A binder for this site on a bacterial DUF3303 domain-containing protein has to cover a greasy surface of helices and strands while accommodating the amides and charged side chains that interrupt it.

Target sequence: MRMMMKVSFPVEKANKALKEGMLQKTVMGFAETAKPEAVYFTTEYGKRTGLLFFEMNDSTMMPSLAEPFFQNLDAEVTWSPVMNLVDLKAGLEKSGKII

Starting minibinder, 94 residues: DDDDEELDRLWERFLRRFRRLVDAFFAGDDDDDRMERLIQEFLDAADEAEEKFENDPENRAKRFAFAFLLFFAMDFIDEWRRRREERKKKKKKQ

Computed backbone of the complex, before any changes:
């Protein structure tokens, strides 16, 4: 299942994590685990925010992906299943074949 | 091969210059010329590494981490330069 993990970083905790090298470790750990297909950076409500796109095989991946951001960065994490055009077309075909 | 080894070398140099810059930021280094040199050395390392990442799209983990660290570093560089300009204005008023 294609997933978007949205991560927002509190200013003070992100600065502390950066100073201590924990931001680098956390980001590298996520990259090796999720092997994200895309990343976008923005700001929301004044906080640095990353939109991280990857394949989630099942929900048992969620703790290993989110806990490092919670514990090391005190980050806010939200989850959204997403579709690209291929996913959307396949889903519509299944819906048309299953009534 | 040689491209993989060069990417690893540029990546490690980027990480070292990133760490030096961050350490100087949090140590409160008040030598503005030294800080500008550290910033320029970091940006040069980032530019060289970025060129190699464009030529090696298969290294997704390093590319992701590079983009992430650069995003944070640029924010800190902008903030430090803003504070330096405020210090210069304060000195002129005294």

The binder's third helix lays Phe64, Phe68, Phe71 and Phe72 across this surface, while Phe18, Val22 and Phe26 on its first helix gather around target Leu18. Each mutant is compared with the baseline, the best design so far. All structures and binding effects here are computed estimates that only experiments could confirm.

Problem: What does asparagine in place of binder Arg60 do?

Solution: The calculation is indifferent, and the baseline stays. The arginine only grazes target Lys35, Pro36 and Glu37, and asparagine still brushes the first two, so there seems little to lose.

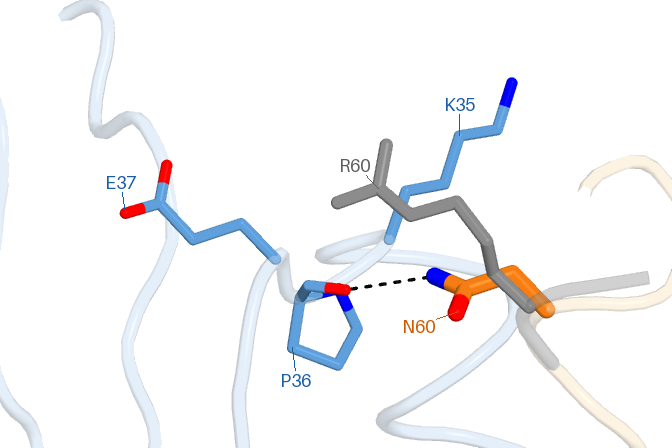
Asparagine (orange) in place of binder Arg60 (gray), with target Lys35, Pro36 and Glu37 (blue). The close-ups each come from a single predicted structure, whose polar contacts are dashed; the discussion ignores those that don't recur across predictions.

Problem: How does the binder fare with phenylalanine in place of Arg19 and tyrosine in place of Phe72?

Solution: The mutant ranks worse and is dropped. In the baseline, Arg19 hydrogen-bonds to the backbone of target Leu18 and Lys19, and Phe72 meets target Phe9, Leu23 and Arg48. Removing the donor or burying a hydroxyl could hurt, but the mutant cannot be placed reliably on the target.

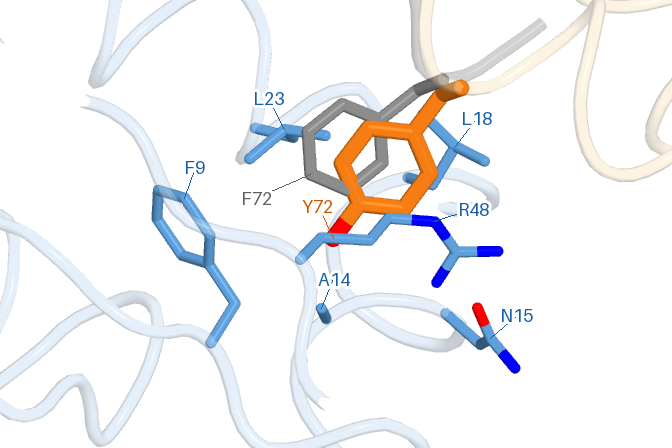
Tyrosine in place of Phe72, near target Phe9, Leu23 and Arg48.

Problem: What is the effect of methionine in place of binder Phe71?

Solution: It ranks about the same, so phenylalanine stays. The flexible chain keeps the ring's contact with target Phe41 but misses Arg48, suggesting that the latter contact is dispensable.

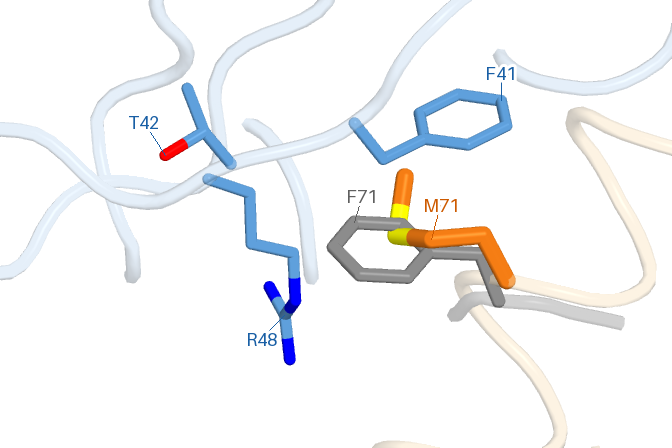
Methionine in place of Phe71, beside target Phe41 and Arg48.

Problem: What follows from valine in place of Ala61 and phenylalanine in place of Leu69, both on the binder's third helix?

Solution: This mutant is more likely to bind, by the model, and becomes the baseline. Valine keeps alanine's contacts with target Ala31 and Glu32. Where leucine meets only target Gln24, phenylalanine also covers Val27 and Met28. Added nonpolar burial plausibly outweighs a lost hydrogen bond from binder Arg19 to target Leu18, though neither substitution can be credited alone.

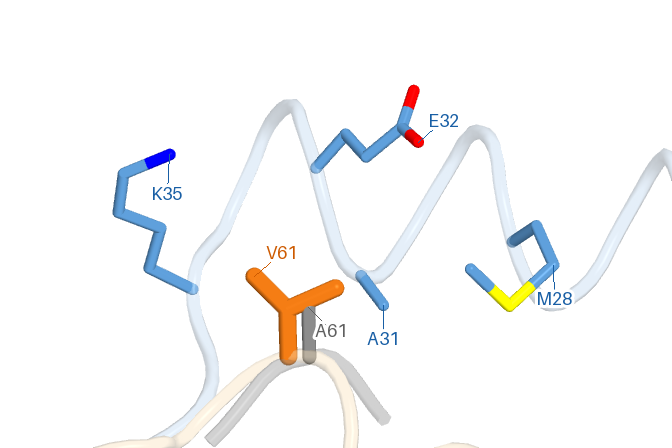
Valine in place of Ala61, near target Ala31 and Glu32.

Problem: What about proline in place of binder Arg60, with isoleucine in place of binder Phe69?

Solution: The calculation strongly disfavors the pair, which is discarded. In the baseline, the arginine rests against target Lys35 and Glu37, and the phenylalanine against Gln24, Val27 and Met28. Proline can distort a helix and isoleucine has less reach, but with no trustworthy complex these remain guesses.

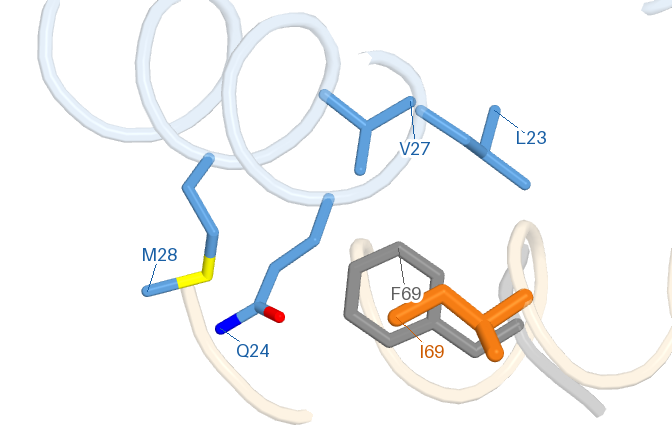
Isoleucine in place of binder Phe69, near target Gln24, Val27 and Met28.

Problem: How does tryptophan in place of binder Phe68 compare?

Solution: It is computed to be unfavorable, and Phe68 stays. Both rings touch target Phe9, Val27 and Phe41, while tryptophan gains Val39 and Leu52 and loses Leu23. The bulkier ring may fit awkwardly despite reaching new neighbors.

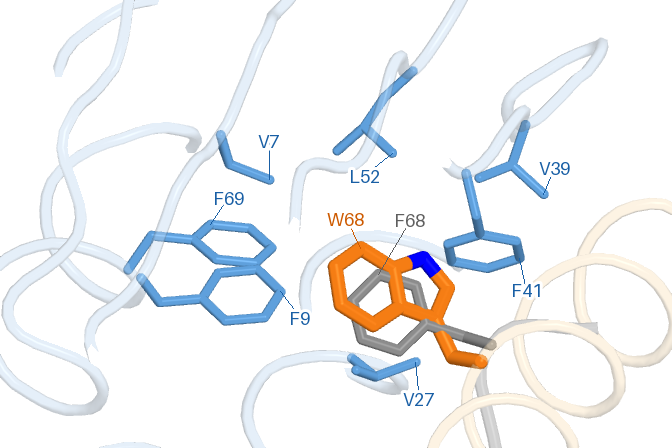
Tryptophan in place of Phe68, among target Phe9, Val27, Val39, Phe41 and Leu52.

Problem: What happens with serine in place of binder Asp1 and histidine in place of Asp75?

Solution: The mutant ranks better, and both substitutions carry forward. Position 1 has no lasting target contact either way. At 75, on the third helix, a salt bridge to target Arg48 gives way to histidine packing against it. Exposed salt bridges often earn little because water competes for the charges, but either substitution could supply the gain.

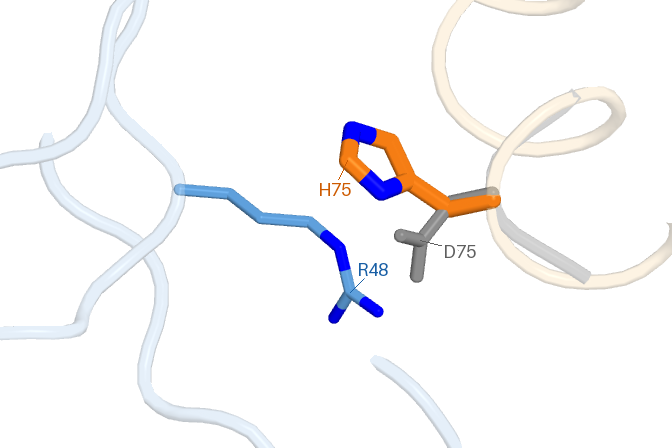
Histidine in place of Asp75, beside target Arg48.

Problem: On the binder's first helix, what comes of lysine in place of Leu15 and leucine in place of Phe18?

Solution: By the model, binding is less likely, so neither is kept. Position 15 stays off the target. The smaller residue at 18 loses the ring's contacts with target Leu18 and Gln24, and binder Phe26 also leaves target Leu18, suggesting a loosened hydrophobic cluster.

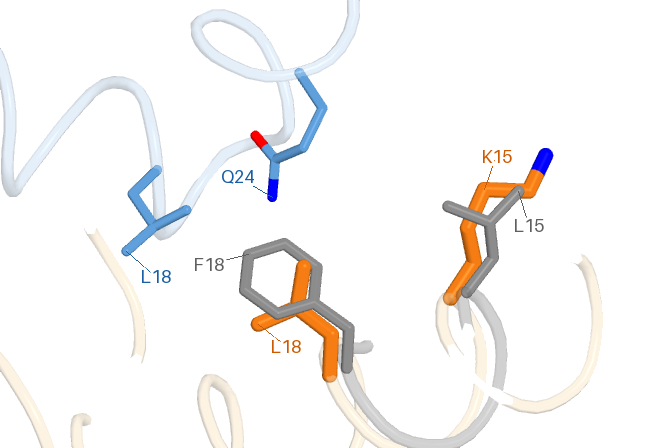
Leucine in place of Phe18 and lysine in place of Leu15, with target Leu18 and Gln24.

Problem: What does methionine in place of Ala73, on the binder's third helix, do?

Solution: It is computed to be neutral, and alanine stays. Neither residue holds a contact with the target, so the longer chain apparently adds nothing to the interface.

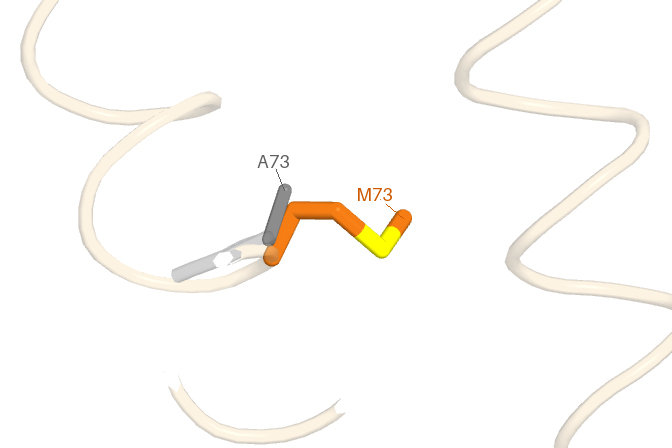
Methionine in place of Ala73, with no target residue close enough to draw.

Problem: And tyrosine in place of binder Phe18?

Solution: This ranks worse and is set aside. Either ring reaches target Leu18 and Gln24, so the contacts do not explain the result. The hydroxyl may be costly to remove from water.

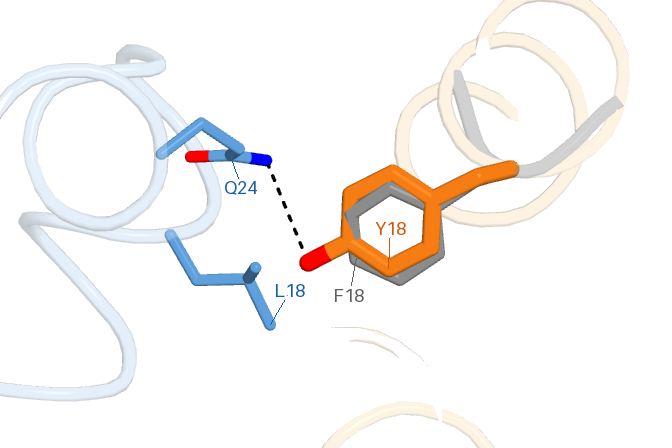
Tyrosine in place of binder Phe18, beside target Leu18 and Gln24.

Problem: How does the binder fare with glutamate in place of Asp29 and methionine in place of Phe72?

Solution: The ranking hardly moves, and the baseline stands. Position 29 lies in a loop with no lasting target contact. Methionine keeps the ring's contacts with target Phe9 and Leu23 but loses Arg48, while binder Phe68 and Phe69 pick up Leu23. These changes may roughly cancel.

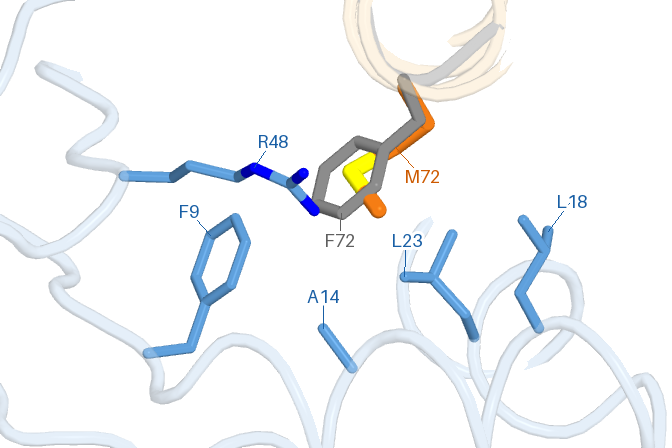
Methionine in place of Phe72, near target Phe9, Leu23 and Arg48.

Problem: What happens with glutamate in place of binder Asp29 and glutamine in place of Phe76?

Solution: The calculation favors this mutant, and both substitutions enter the baseline. Position 29 remains off the target. On the third helix, Phe76 lies against target Asn15 and Leu18, whereas glutamine keeps the Leu18 contact and hydrogen-bonds to Asn15. Elsewhere, binder Phe68 gains target Leu52, binder Phe69 gains target Leu23, and binder Phe72 loses target Arg48. Pairing amide with amide is a plausible source of the gain, although glutamine is not tested alone.

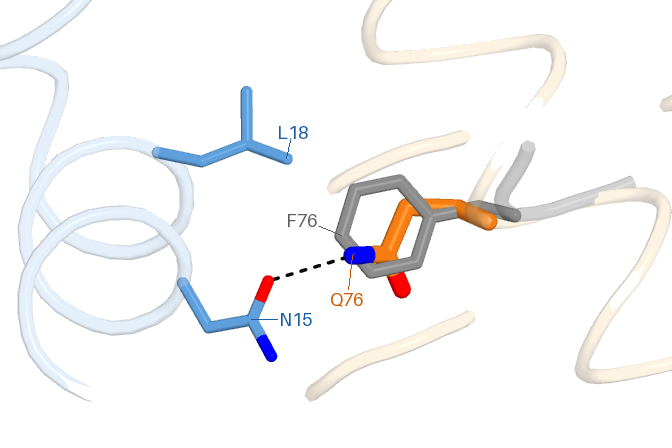
Glutamine in place of Phe76, beside target Asn15 and Leu18.

Problem: What follows from asparagine in place of binder Arg60 and valine in place of Phe64?

Solution: The pair is computed to be unfavorable and is dropped. Asparagine trades arginine's hydrogen bond to the backbone of target Lys35 for one to that of Pro36, and loses Glu37. Valine retains target Ala31, Pro36 and Val39 but falls short of Val27, Phe30 and Leu52, which the ring reaches. New contacts from nearby binder residues to target Met28 and Phe41 evidently do not compensate. Since asparagine is tolerated in the starting design, the underfilled pocket is the likelier cause.

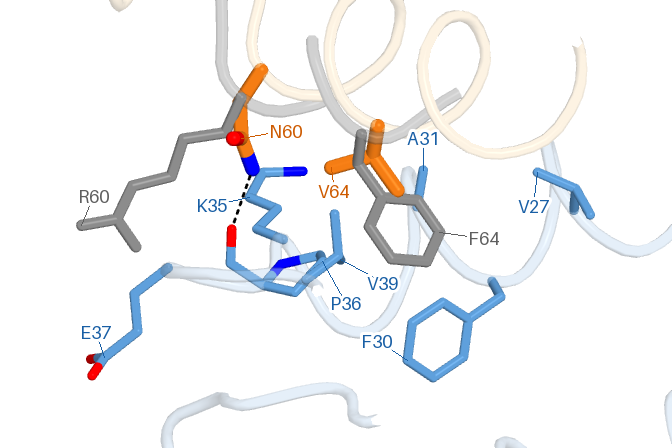
Valine in place of Phe64 and asparagine in place of Arg60, near target Val27, Phe30, Ala31, Lys35 and Pro36.

Problem: What about leucine in place of binder Phe18, with methionine in place of Phe72?

Solution: By the model, binding is about as likely as before, so the baseline holds. Leucine again loses target Leu18 and Gln24, while methionine adds target Ala14 to the ring's contacts with Phe9 and Leu23. A loss at one position may mask a gain at the other.

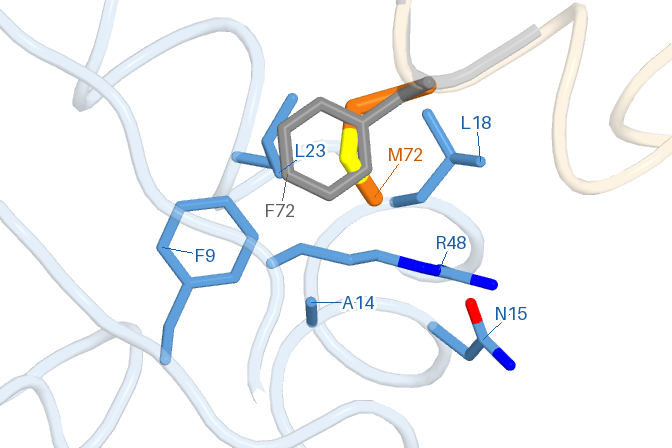
Methionine in place of Phe72, near target Phe9, Ala14 and Leu23.

Problem: What comes of leucine in place of binder Phe26 and alanine in place of Val61?

Solution: This mutant ranks far worse and is discarded. In the baseline, Phe26 covers target Asn15, Leu18 and Lys19, and Val61 meets target Ala31 and Glu32. Shrinking both may loosen two separate anchors, but the model finds no dependable arrangement of the complex from which to judge.

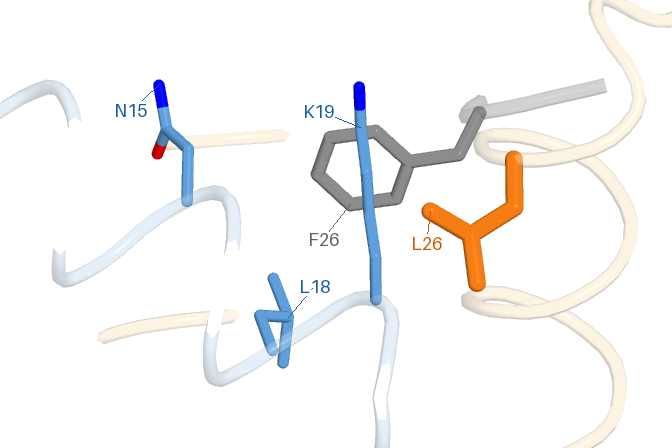
Leucine in place of Phe26, near target Asn15, Leu18 and Lys19.

Problem: What does methionine in place of binder Phe72 do by itself?

Solution: It is computed to be favorable and joins the baseline. Methionine keeps target Phe9 and Leu23 and adds Ala14, while binder Arg60 gains target Pro36 and binder Phe68 loses target Leu52. A flexible chain may follow this surface better than a rigid ring. The benefit seems to depend on context, since the earlier mutants with this methionine, one still carrying Phe76 and the other lacking Phe18, show no gain.

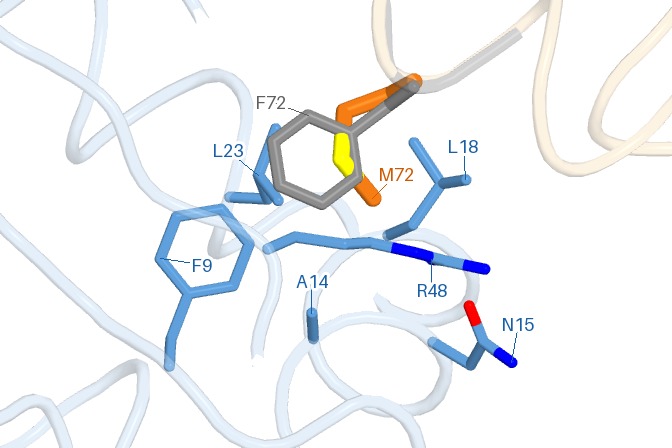
Methionine in place of Phe72, with target Phe9, Ala14, Leu18 and Leu23.

Problem: How does the binder fare with leucine in place of Ala49 and methionine in place of Ala73?

Solution: It ranks about the same, and neither is adopted. Position 49, on the second helix, stays off the target, as does 73. Binder Phe69 loses target Leu23 and binder Met72 loses target Ala14 at no evident cost, so the Ala14 contact alone probably does not explain the advantage of Met72.

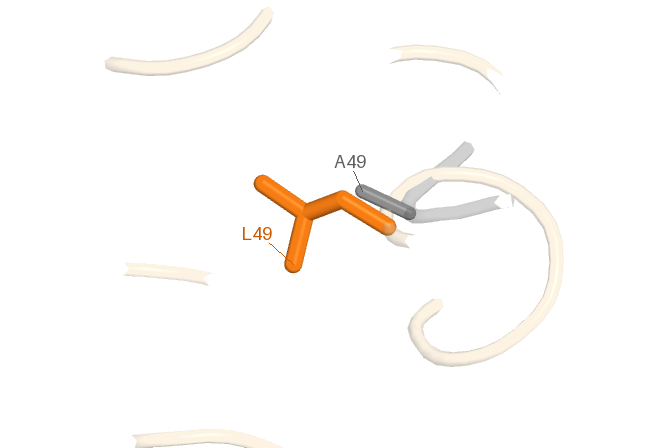
Leucine in place of Ala49, with no target residue close enough to draw.

Problem: What happens with alanine in place of binder Lys52 and methionine in place of Ala73?

Solution: The calculation has no preference, and the baseline stays. Neither position 52, on the second helix, nor 73 engages the target before or after. Binder Phe69 again slips off target Leu23, apparently a minor contact.

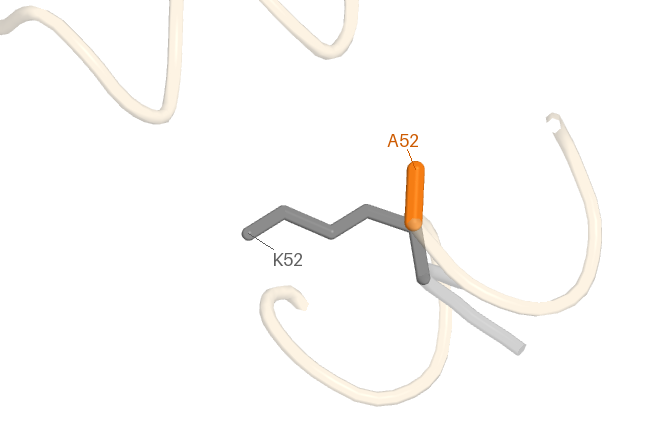
Alanine in place of Lys52, with no target residue near enough to show.

Problem: What follows from glutamine in place of binder Arg19 and methionine in place of Ala73?

Solution: The pair is computed to be neutral and is not kept. Arg19 has no lasting target contact in this baseline, glutamine only skims target Gln24, and position 73 remains uninvolved. Binder Phe69 and Met72 lose target Leu23 and Ala14, respectively, again with little apparent effect.

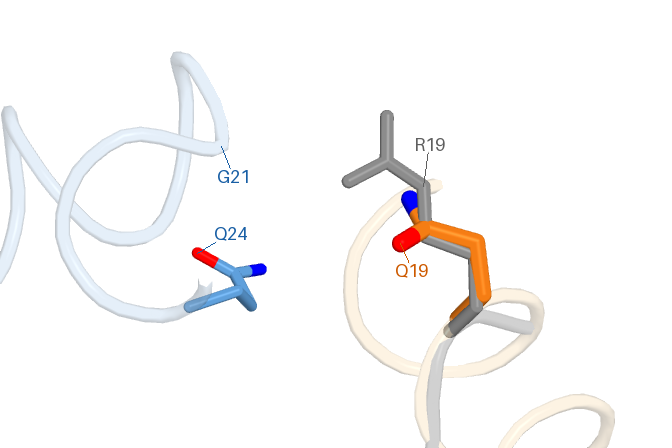
Glutamine in place of Arg19, near target Gly21 and Gln24.

The best design overall is the baseline reached with methionine alone in place of Phe72. It differs from the start by Ser1, Glu29, Val61, Phe69, Met72, His75 and Gln76, ranks far better, and has a confidently predicted interface.

Final sequence: SDDDEELDRLWERFLRRFRRLVDAFFAGEDDDDRMERLIQEFLDAADEAEEKFENDPENRVKRFAFAFFLFMAMHQIDEWRRRREERKKKKKKQ

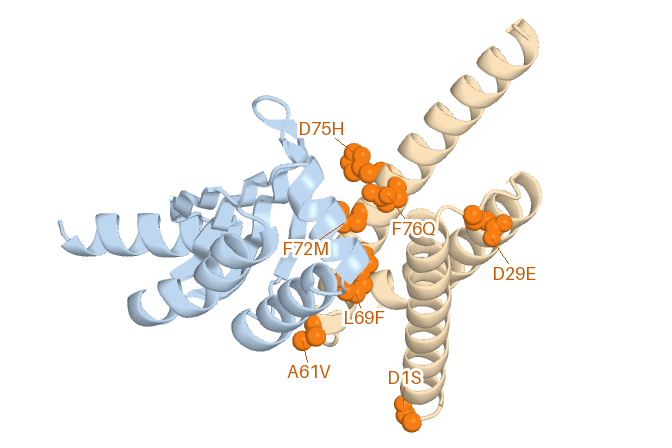
The whole final complex, with the target pale blue, the binder pale orange and the side chains that differ from the start as orange spheres.

For this target, the predictions favor a core of closely fitted phenylalanines on the binder's third helix. Phe64 fills the pocket lined by target Val27, Phe30, Ala31, Pro36, Val39 and Leu52, Phe68 meets target Phe9, Val27 and Phe41, and binder Phe69 spreads over target Leu23, Gln24, Val27 and Met28. On the first helix, they favor Phe18 and Phe26, which surround target Leu18 together with the unvaried Val22.

Around that core, the preferred design has valine at 61 against target Ala31 and Glu32, and flexible methionine at 72 against target Phe9 and Leu23. Either phenylalanine or methionine serves at 71, beside target Phe41. The polar margins are met by glutamine at 76, hydrogen-bonded to target Asn15, histidine at 75 against target Arg48, and arginine at 60 along the target's Lys35 loop.

The predictions argue against enlarging position 68 to tryptophan or adding a hydroxyl at 18. Paired substitutions also suggest avoiding smaller side chains at 18, 26, 61, 64 and 69, tyrosine at 72 and proline at 60. Substitutions at 49, 52 and 73, which stay clear of the target, bring no computed benefit.